We began with a 112-residue nanobody, modelled against a DUF2442 domain-containing protein from Burkholderiaceae. Every structure and binding effect here was computed rather than measured.

The target: MKGAAVNVHFDARFMVLDLADGRAAHFPLSQFPALASASPMEREHFAISIDKQRLYWPELQQDLSVTALLQPLDENTLH

The starting design: EVQLVESGGGLVQAGGSLRLSCVASGITISTNVLAWYRQPPGNERDWVATIWKESLTYADSVKGRFTVSRDNAKNTLYLQMNSLEPEDTATYYCWDFQYDIWGQGTLVTVSS

Numbering runs sequentially along each chain, without an antibody scheme. In the binder's CDR3, Phe97 nestled among target Ala47, Ile48, Ser49, Arg54, Leu55 and Tyr56, its backbone hydrogen-bonded to Arg54. Binder Gln98 shared a backbone hydrogen bond with target Ile50, while Trp95, Tyr99 and Asp100 rested against target Tyr56, Ile50 and Arg54, respectively.

Binder Val33, Thr50 and Trp52 gathered around the target's helical Pro58, and Ser55 and Thr57 met its neighbour Glu59. This design was our first reference, meaning the best so far, on which the next mutations were made.

## Variant 1: positions 98 and 99

There was reason to expect that Gln98→Glu/Tyr99→His made binding weaker. Both original residues had engaged target Ile50, and the variant could not be placed reliably. A new charge and a smaller, more polar ring may have suited that hydrophobic neighbour poorly.

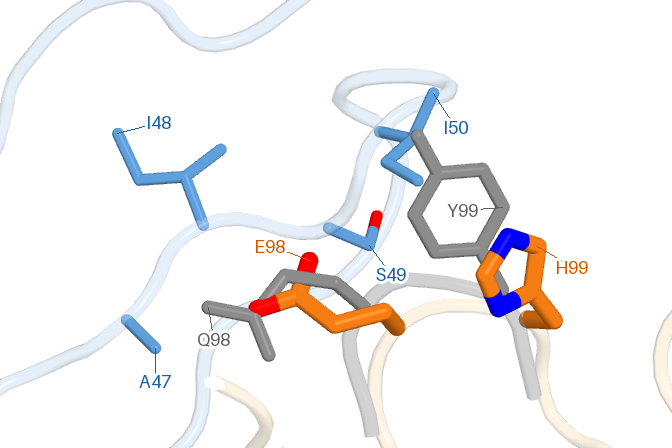
Gln98→Glu/Tyr99→His beside target Ala47 through Ile50, with old side chains gray, new ones orange and target residues blue. Here and below, any dashes link polar atoms that lie close in one sampled model; the text follows the consensus of the predictions, so the two can differ.

## Variant 2: positions 50 and 98

Thr50→Val/Gln98→His was predicted to improve affinity. Val50 stayed against target Pro58, replacing a hydroxyl with a methyl that plausibly suited the nonpolar ring. His98 kept the backbone bond with target Ile50 and added one from its backbone to target Arg54, although binder Thr57 eased away from target Glu59. Either mutation could have been responsible, and both entered the reference.

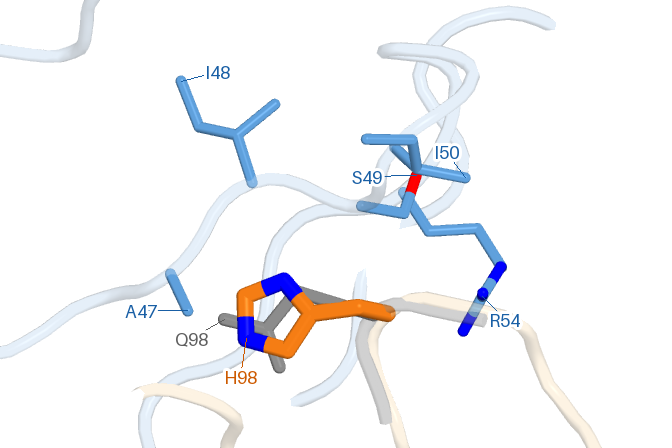
Gln98→His with target Ile50 and Arg54.

## Variant 3: positions 99 and 100

For Tyr99→Lys/Asp100→Tyr, the computed strength of binding shrank sharply. The old side chains had lain against target Ile50 and Arg54, and no dependable arrangement emerged without them. Losing a ring beside isoleucine, or a negative charge beside arginine, could explain it.

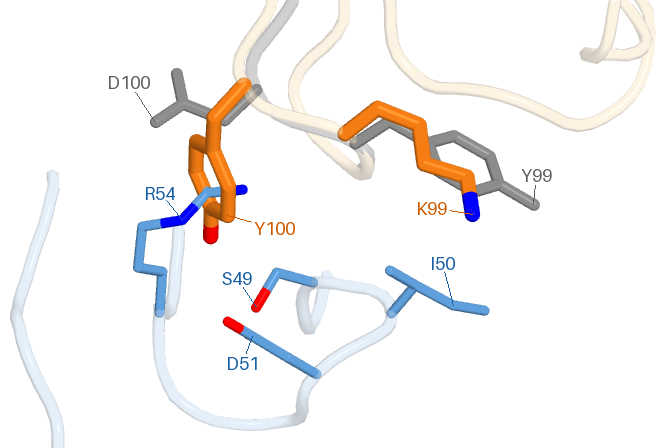
Tyr99→Lys/Asp100→Tyr laid onto the earlier pose, near target Ile50, Asp51 and Arg54.

## Variant 4: position 97

In the modelled complex, Phe97→Tyr was a strongly affinity-reducing change. Phenylalanine had fitted between the target's Ala47–Ser49 loop and Arg54–Tyr56 strand. One added hydroxyl left the binder's position uncertain, suggesting that this site lacked either the room or a hydrogen-bond partner for it.

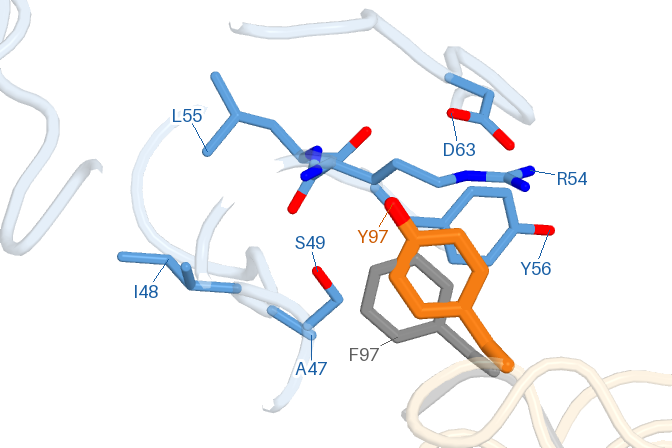
Phe97→Tyr among target Ala47 through Ser49, Arg54 through Tyr56, and Asp63.

## Variant 5: positions 97 and 98

Phe97→Trp/His98→Gln seemed, in the prediction, to hurt binding badly. The reference's contacts with the target loop and strand gave way to an unresolved interface. Glutamine had been accommodated in the starting design, so the bulky tryptophan was the likelier cause, though it was not tested alone.

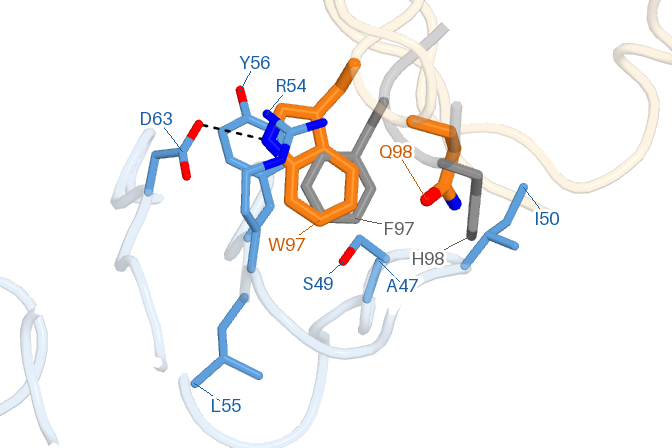
Phe97→Trp/His98→Gln with target Ala47, Ile50, Arg54 and Tyr56.

## Variant 6: positions 57 and 97

There was reason to expect much weaker binding from Thr57→Leu/Phe97→Tyr. Binder Thr57 had only grazed target Pro58 and Glu59, whereas Phe97 had been well surrounded. The variant found no convincing fit, and the tyrosine, already damaging by itself, probably accounted for that.

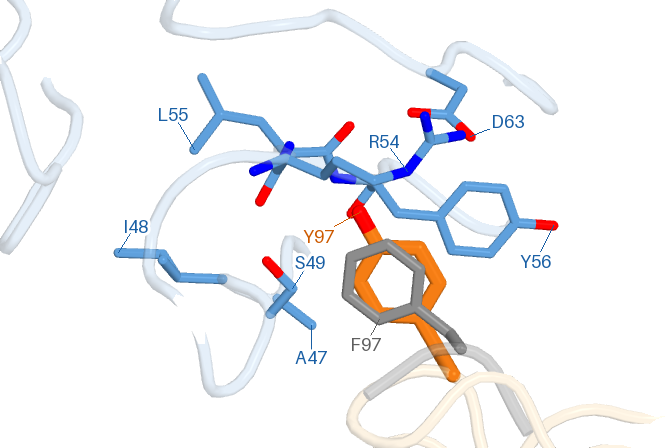
Phe97→Tyr with target Ile48, Leu55, Tyr56 and their neighbours.

## Variant 7: positions 55 and 99

Ser55→Tyr/Tyr99→Phe was predicted to weaken affinity greatly. Serine had hydrogen-bonded to target Glu59, and Tyr99 had leaned on target Ile50; the new contacts could not be trusted. A large ring at 55 may have crowded the interface, but the hydroxyl lost at 99 could also have mattered.

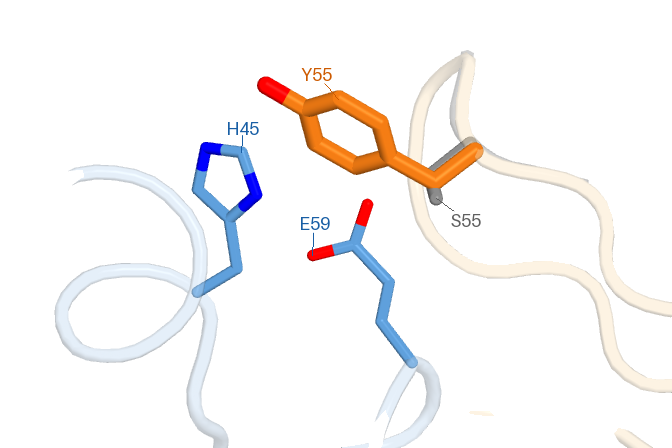
Ser55→Tyr near target His45 and Glu59.

## Variant 8: position 97

With Phe97→Arg, the expected strength of binding fell steeply. Phenylalanine's target neighbours had included Ile48, Leu55 and Arg54, and with arginine no clear binding mode appeared. Burying a positive charge among nonpolar groups, beside another arginine, was probably costly.

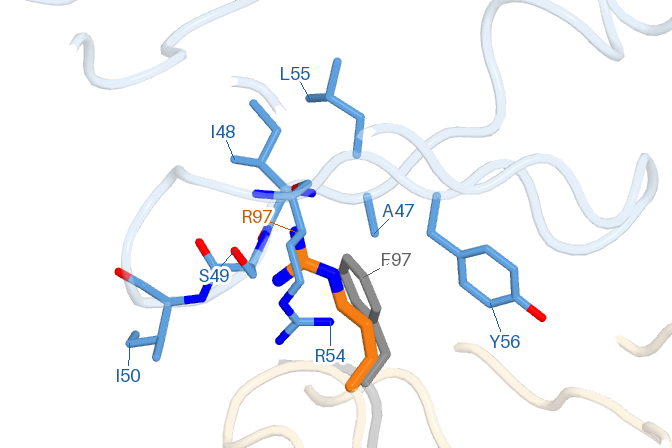
Phe97→Arg laid onto the earlier pose, among target Ala47 through Ile50 and Arg54 through Tyr56.

## Variant 9: positions 57 and 98

Thr57→Gln/His98→Ile was computed to be a severely affinity-reducing change. Thr57 had been peripheral, but His98 had made backbone bonds to target Ile50 and Arg54. Isoleucine branches close to the backbone and might have disturbed them, although the complex was too uncertain to tell.

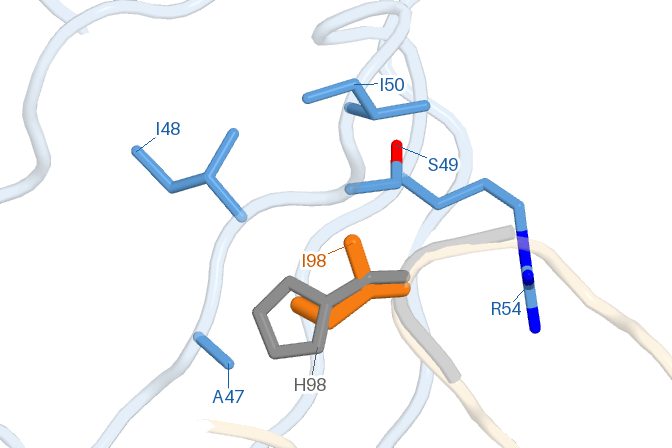
His98→Ile with target Ser49, Ile50 and Arg54.

## Variant 10: positions 57 and 100

Thr57→Ser/Asp100→Gly seemed to do great harm to predicted binding. Serine trimmed a marginal side chain, while glycine removed the one lying against target Arg54. No reliable placement remained, perhaps because that contact was gone or because glycine loosened CDR3.

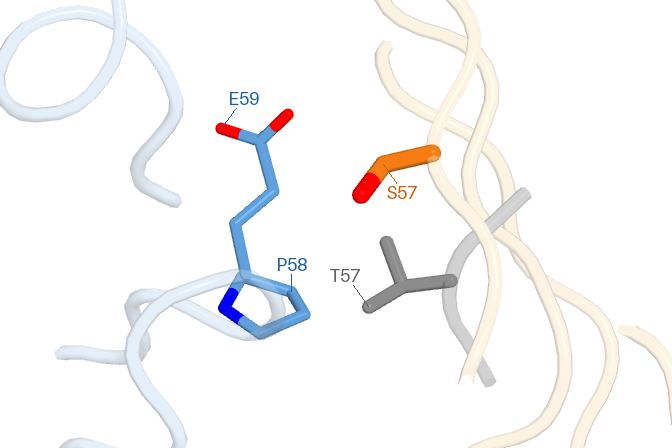
Thr57→Ser beside target Pro58 and Glu59.

## Variant 11: positions 50 and 98

We had reason to expect that Val50→Thr/His98→Leu made binding weaker. Yet Thr50 kept its contact with target Pro58 and gained a hydrogen bond to target Tyr56. Leu98 preserved the backbone bonds and settled against target Ser49 and Ile50, and binder Thr57 returned to target Glu59. The contacts did not explain the result, a reminder that a busier interface need not be a better one.

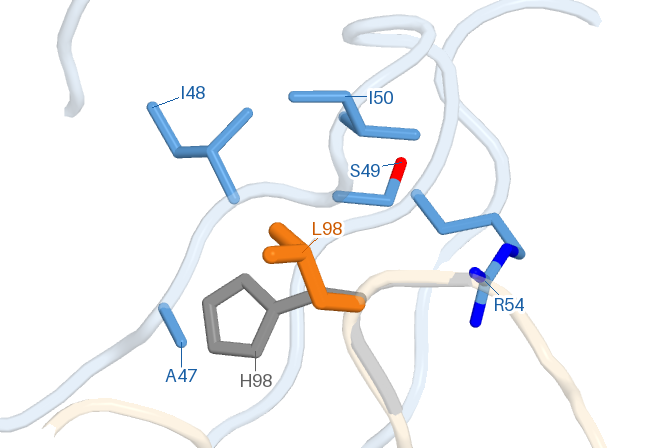
His98→Leu with target Ser49, Ile50 and Arg54.

## Variant 12: positions 55 and 56

Ser55→Thr/Leu56→Ile improved the predicted affinity. Position 55 exchanged its hydrogen bond to target Glu59 for close contact with both His45 and Glu59, while neither residue at 56 touched the target consistently. Threonine's extra methyl may have improved the fit, or the two branched side chains may have steadied CDR2. Both mutations were carried into the reference.

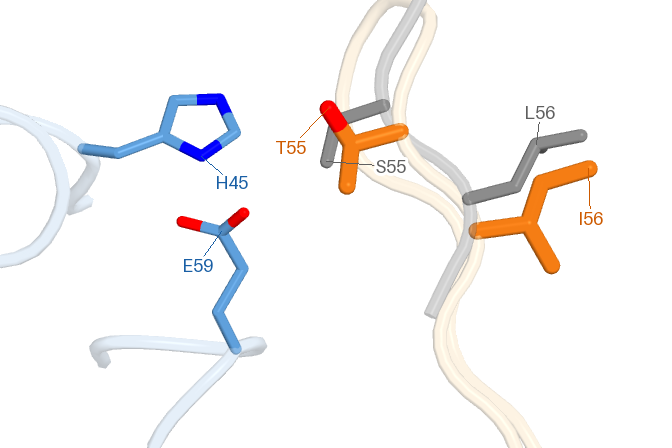
Ser55→Thr/Leu56→Ile near target His45 and Glu59.

## Variant 13: positions 52 and 55

For Trp52→Thr/Thr55→His, modelled binding strength dropped a long way. The tryptophan had spanned target His45, Phe46, Ala47 and Pro58, and the variant had no well-defined seat. Threonine probably could not cover that surface, and histidine may have been too large beside target His45 and Glu59.

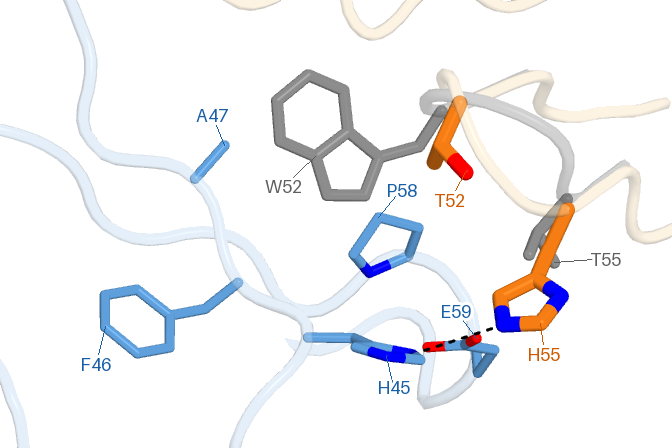
Trp52→Thr/Thr55→His with target His45, Phe46, Ala47, Pro58 and Glu59.

## Variant 14: positions 95 and 99

In the computed complex, Trp95→Tyr/Tyr99→Pro was a heavily affinity-reducing change. The original rings had met target Tyr56 and Ile50; where their replacements sat was unclear. Tyrosine offers less surface than tryptophan and proline constrains the backbone, so either might have unsettled CDR3.

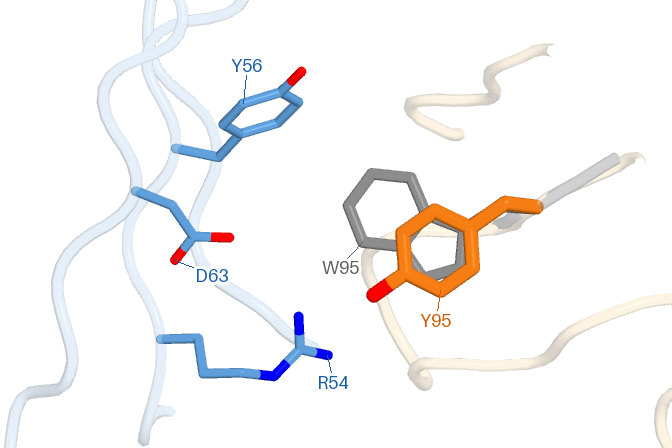
Trp95→Tyr laid onto the earlier pose, near target Arg54, Tyr56 and Asp63.

## Variant 15: positions 53 and 57

Lys53→Leu/Thr57→Leu seemed to hurt binding as modelled. Leu57 made fuller contact than threonine had, reaching target Pro58 and Glu59. However, binder Thr55 lost its hold on Glu59, and position 53 no longer brushed target His45. The larger residue at 57 may have gained contact at its neighbour's expense.

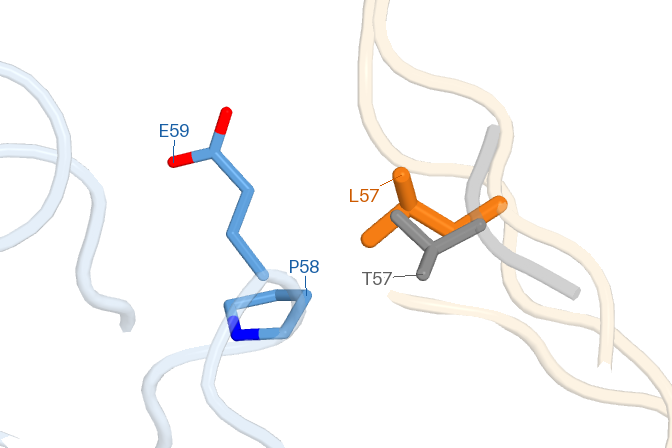
Thr57→Leu beside target Pro58 and Glu59.

## Variant 16: positions 50 and 99

There were grounds to expect that Val50→Thr/Tyr99→Ile made binding far weaker. The earlier contacts with target Pro58 and Ile50 could no longer be established. Because threonine at 50 had allowed a defined complex before, suspicion fell mainly on the loss of Tyr99.

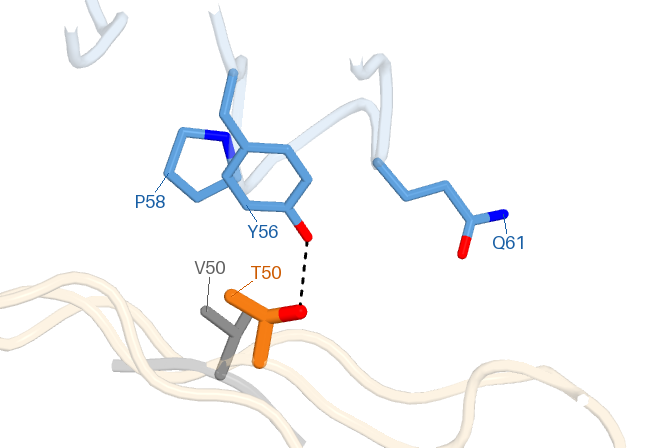
Val50→Thr with target Tyr56, Pro58 and Gln61.

## Variant 17: positions 52 and 95

Trp52→Tyr/Trp95→Arg was predicted to weaken affinity. Tyr52 hydrogen-bonded to target Glu59 and the His45 backbone, but gave up Phe46, Ala47 and Pro58, while Arg95 scarcely reached target Tyr56. The binder shifted: its Val33 moved from target Tyr56 and Pro58 to Ala47, and its Trp47 from target Gln61 to Glu59. The new polar bonds apparently did not make up for the broad tryptophan surfaces.

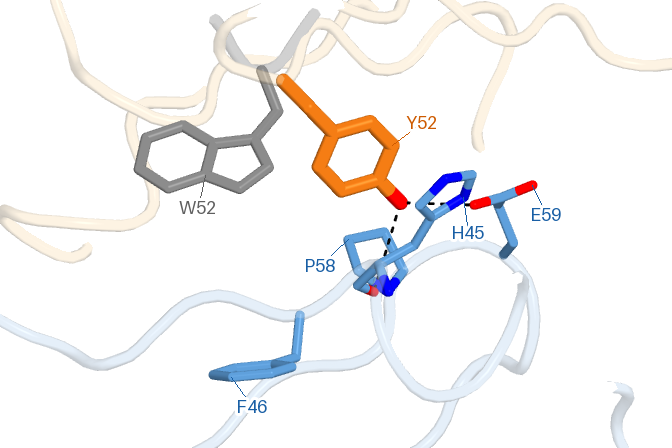
Trp52→Tyr, with the old binder laid onto the new pose, near target His45, Phe46, Pro58 and Glu59.

## Variant 18: position 32

For Asn32→His, the predicted strength of binding grew. Neither residue at this CDR1 position made lasting contact with the target. Elsewhere, binder Trp52 gained a hydrogen bond to the backbone of target Phe46, and His98 came to rest against target Ile50. The effect was presumably indirect, through adjustment of the neighbouring loops, and the mutation was kept.

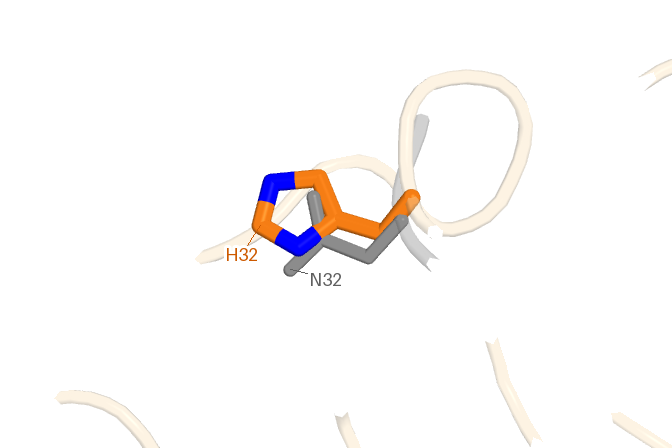
Asn32→His, with no target residue close enough to be drawn.

## The resulting design

That variant was the best overall, carrying Asn32→His/Thr50→Val/Ser55→Thr/Leu56→Ile/Gln98→His. It was predicted to bind far better than the start, through a confidently modelled interface.

Its sequence: EVQLVESGGGLVQAGGSLRLSCVASGITISTHVLAWYRQPPGNERDWVAVIWKETITYADSVKGRFTVSRDNAKNTLYLQMNSLEPEDTATYYCWDFHYDIWGQGTLVTVSS

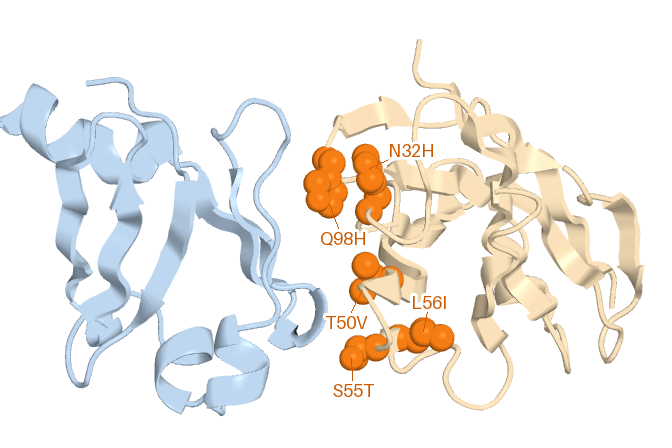
The whole final complex, with the target pale blue, the binder pale orange and side chains that differ from the start as orange spheres.

So what did this target want from a binder? Most clearly, the predictions favored phenylalanine at 97, between the target's loop and strand. Around it they favored His98, with its backbone bonds, and retaining Trp95, Tyr99 and Asp100 against target Tyr56, Ile50 and Arg54, although that evidence came from paired mutations.

Around target Pro58, with the same caveat, they favored a broad tryptophan at 52, a small nonpolar valine at 50, and a compact threonine at 55 beside Ile56. Binder Val33 and Trp47 also made contact but were never varied, and histidine at 32 helped from outside the interface.

The predictions argued against adding a hydroxyl or positive charge at 97, and probably against extra bulk there. They also disfavored combinations that put rings at 55, replaced Trp52 or Trp95, or altered Tyr99 or Asp100. On the whole, they favored modest adjustments around an intact aromatic core.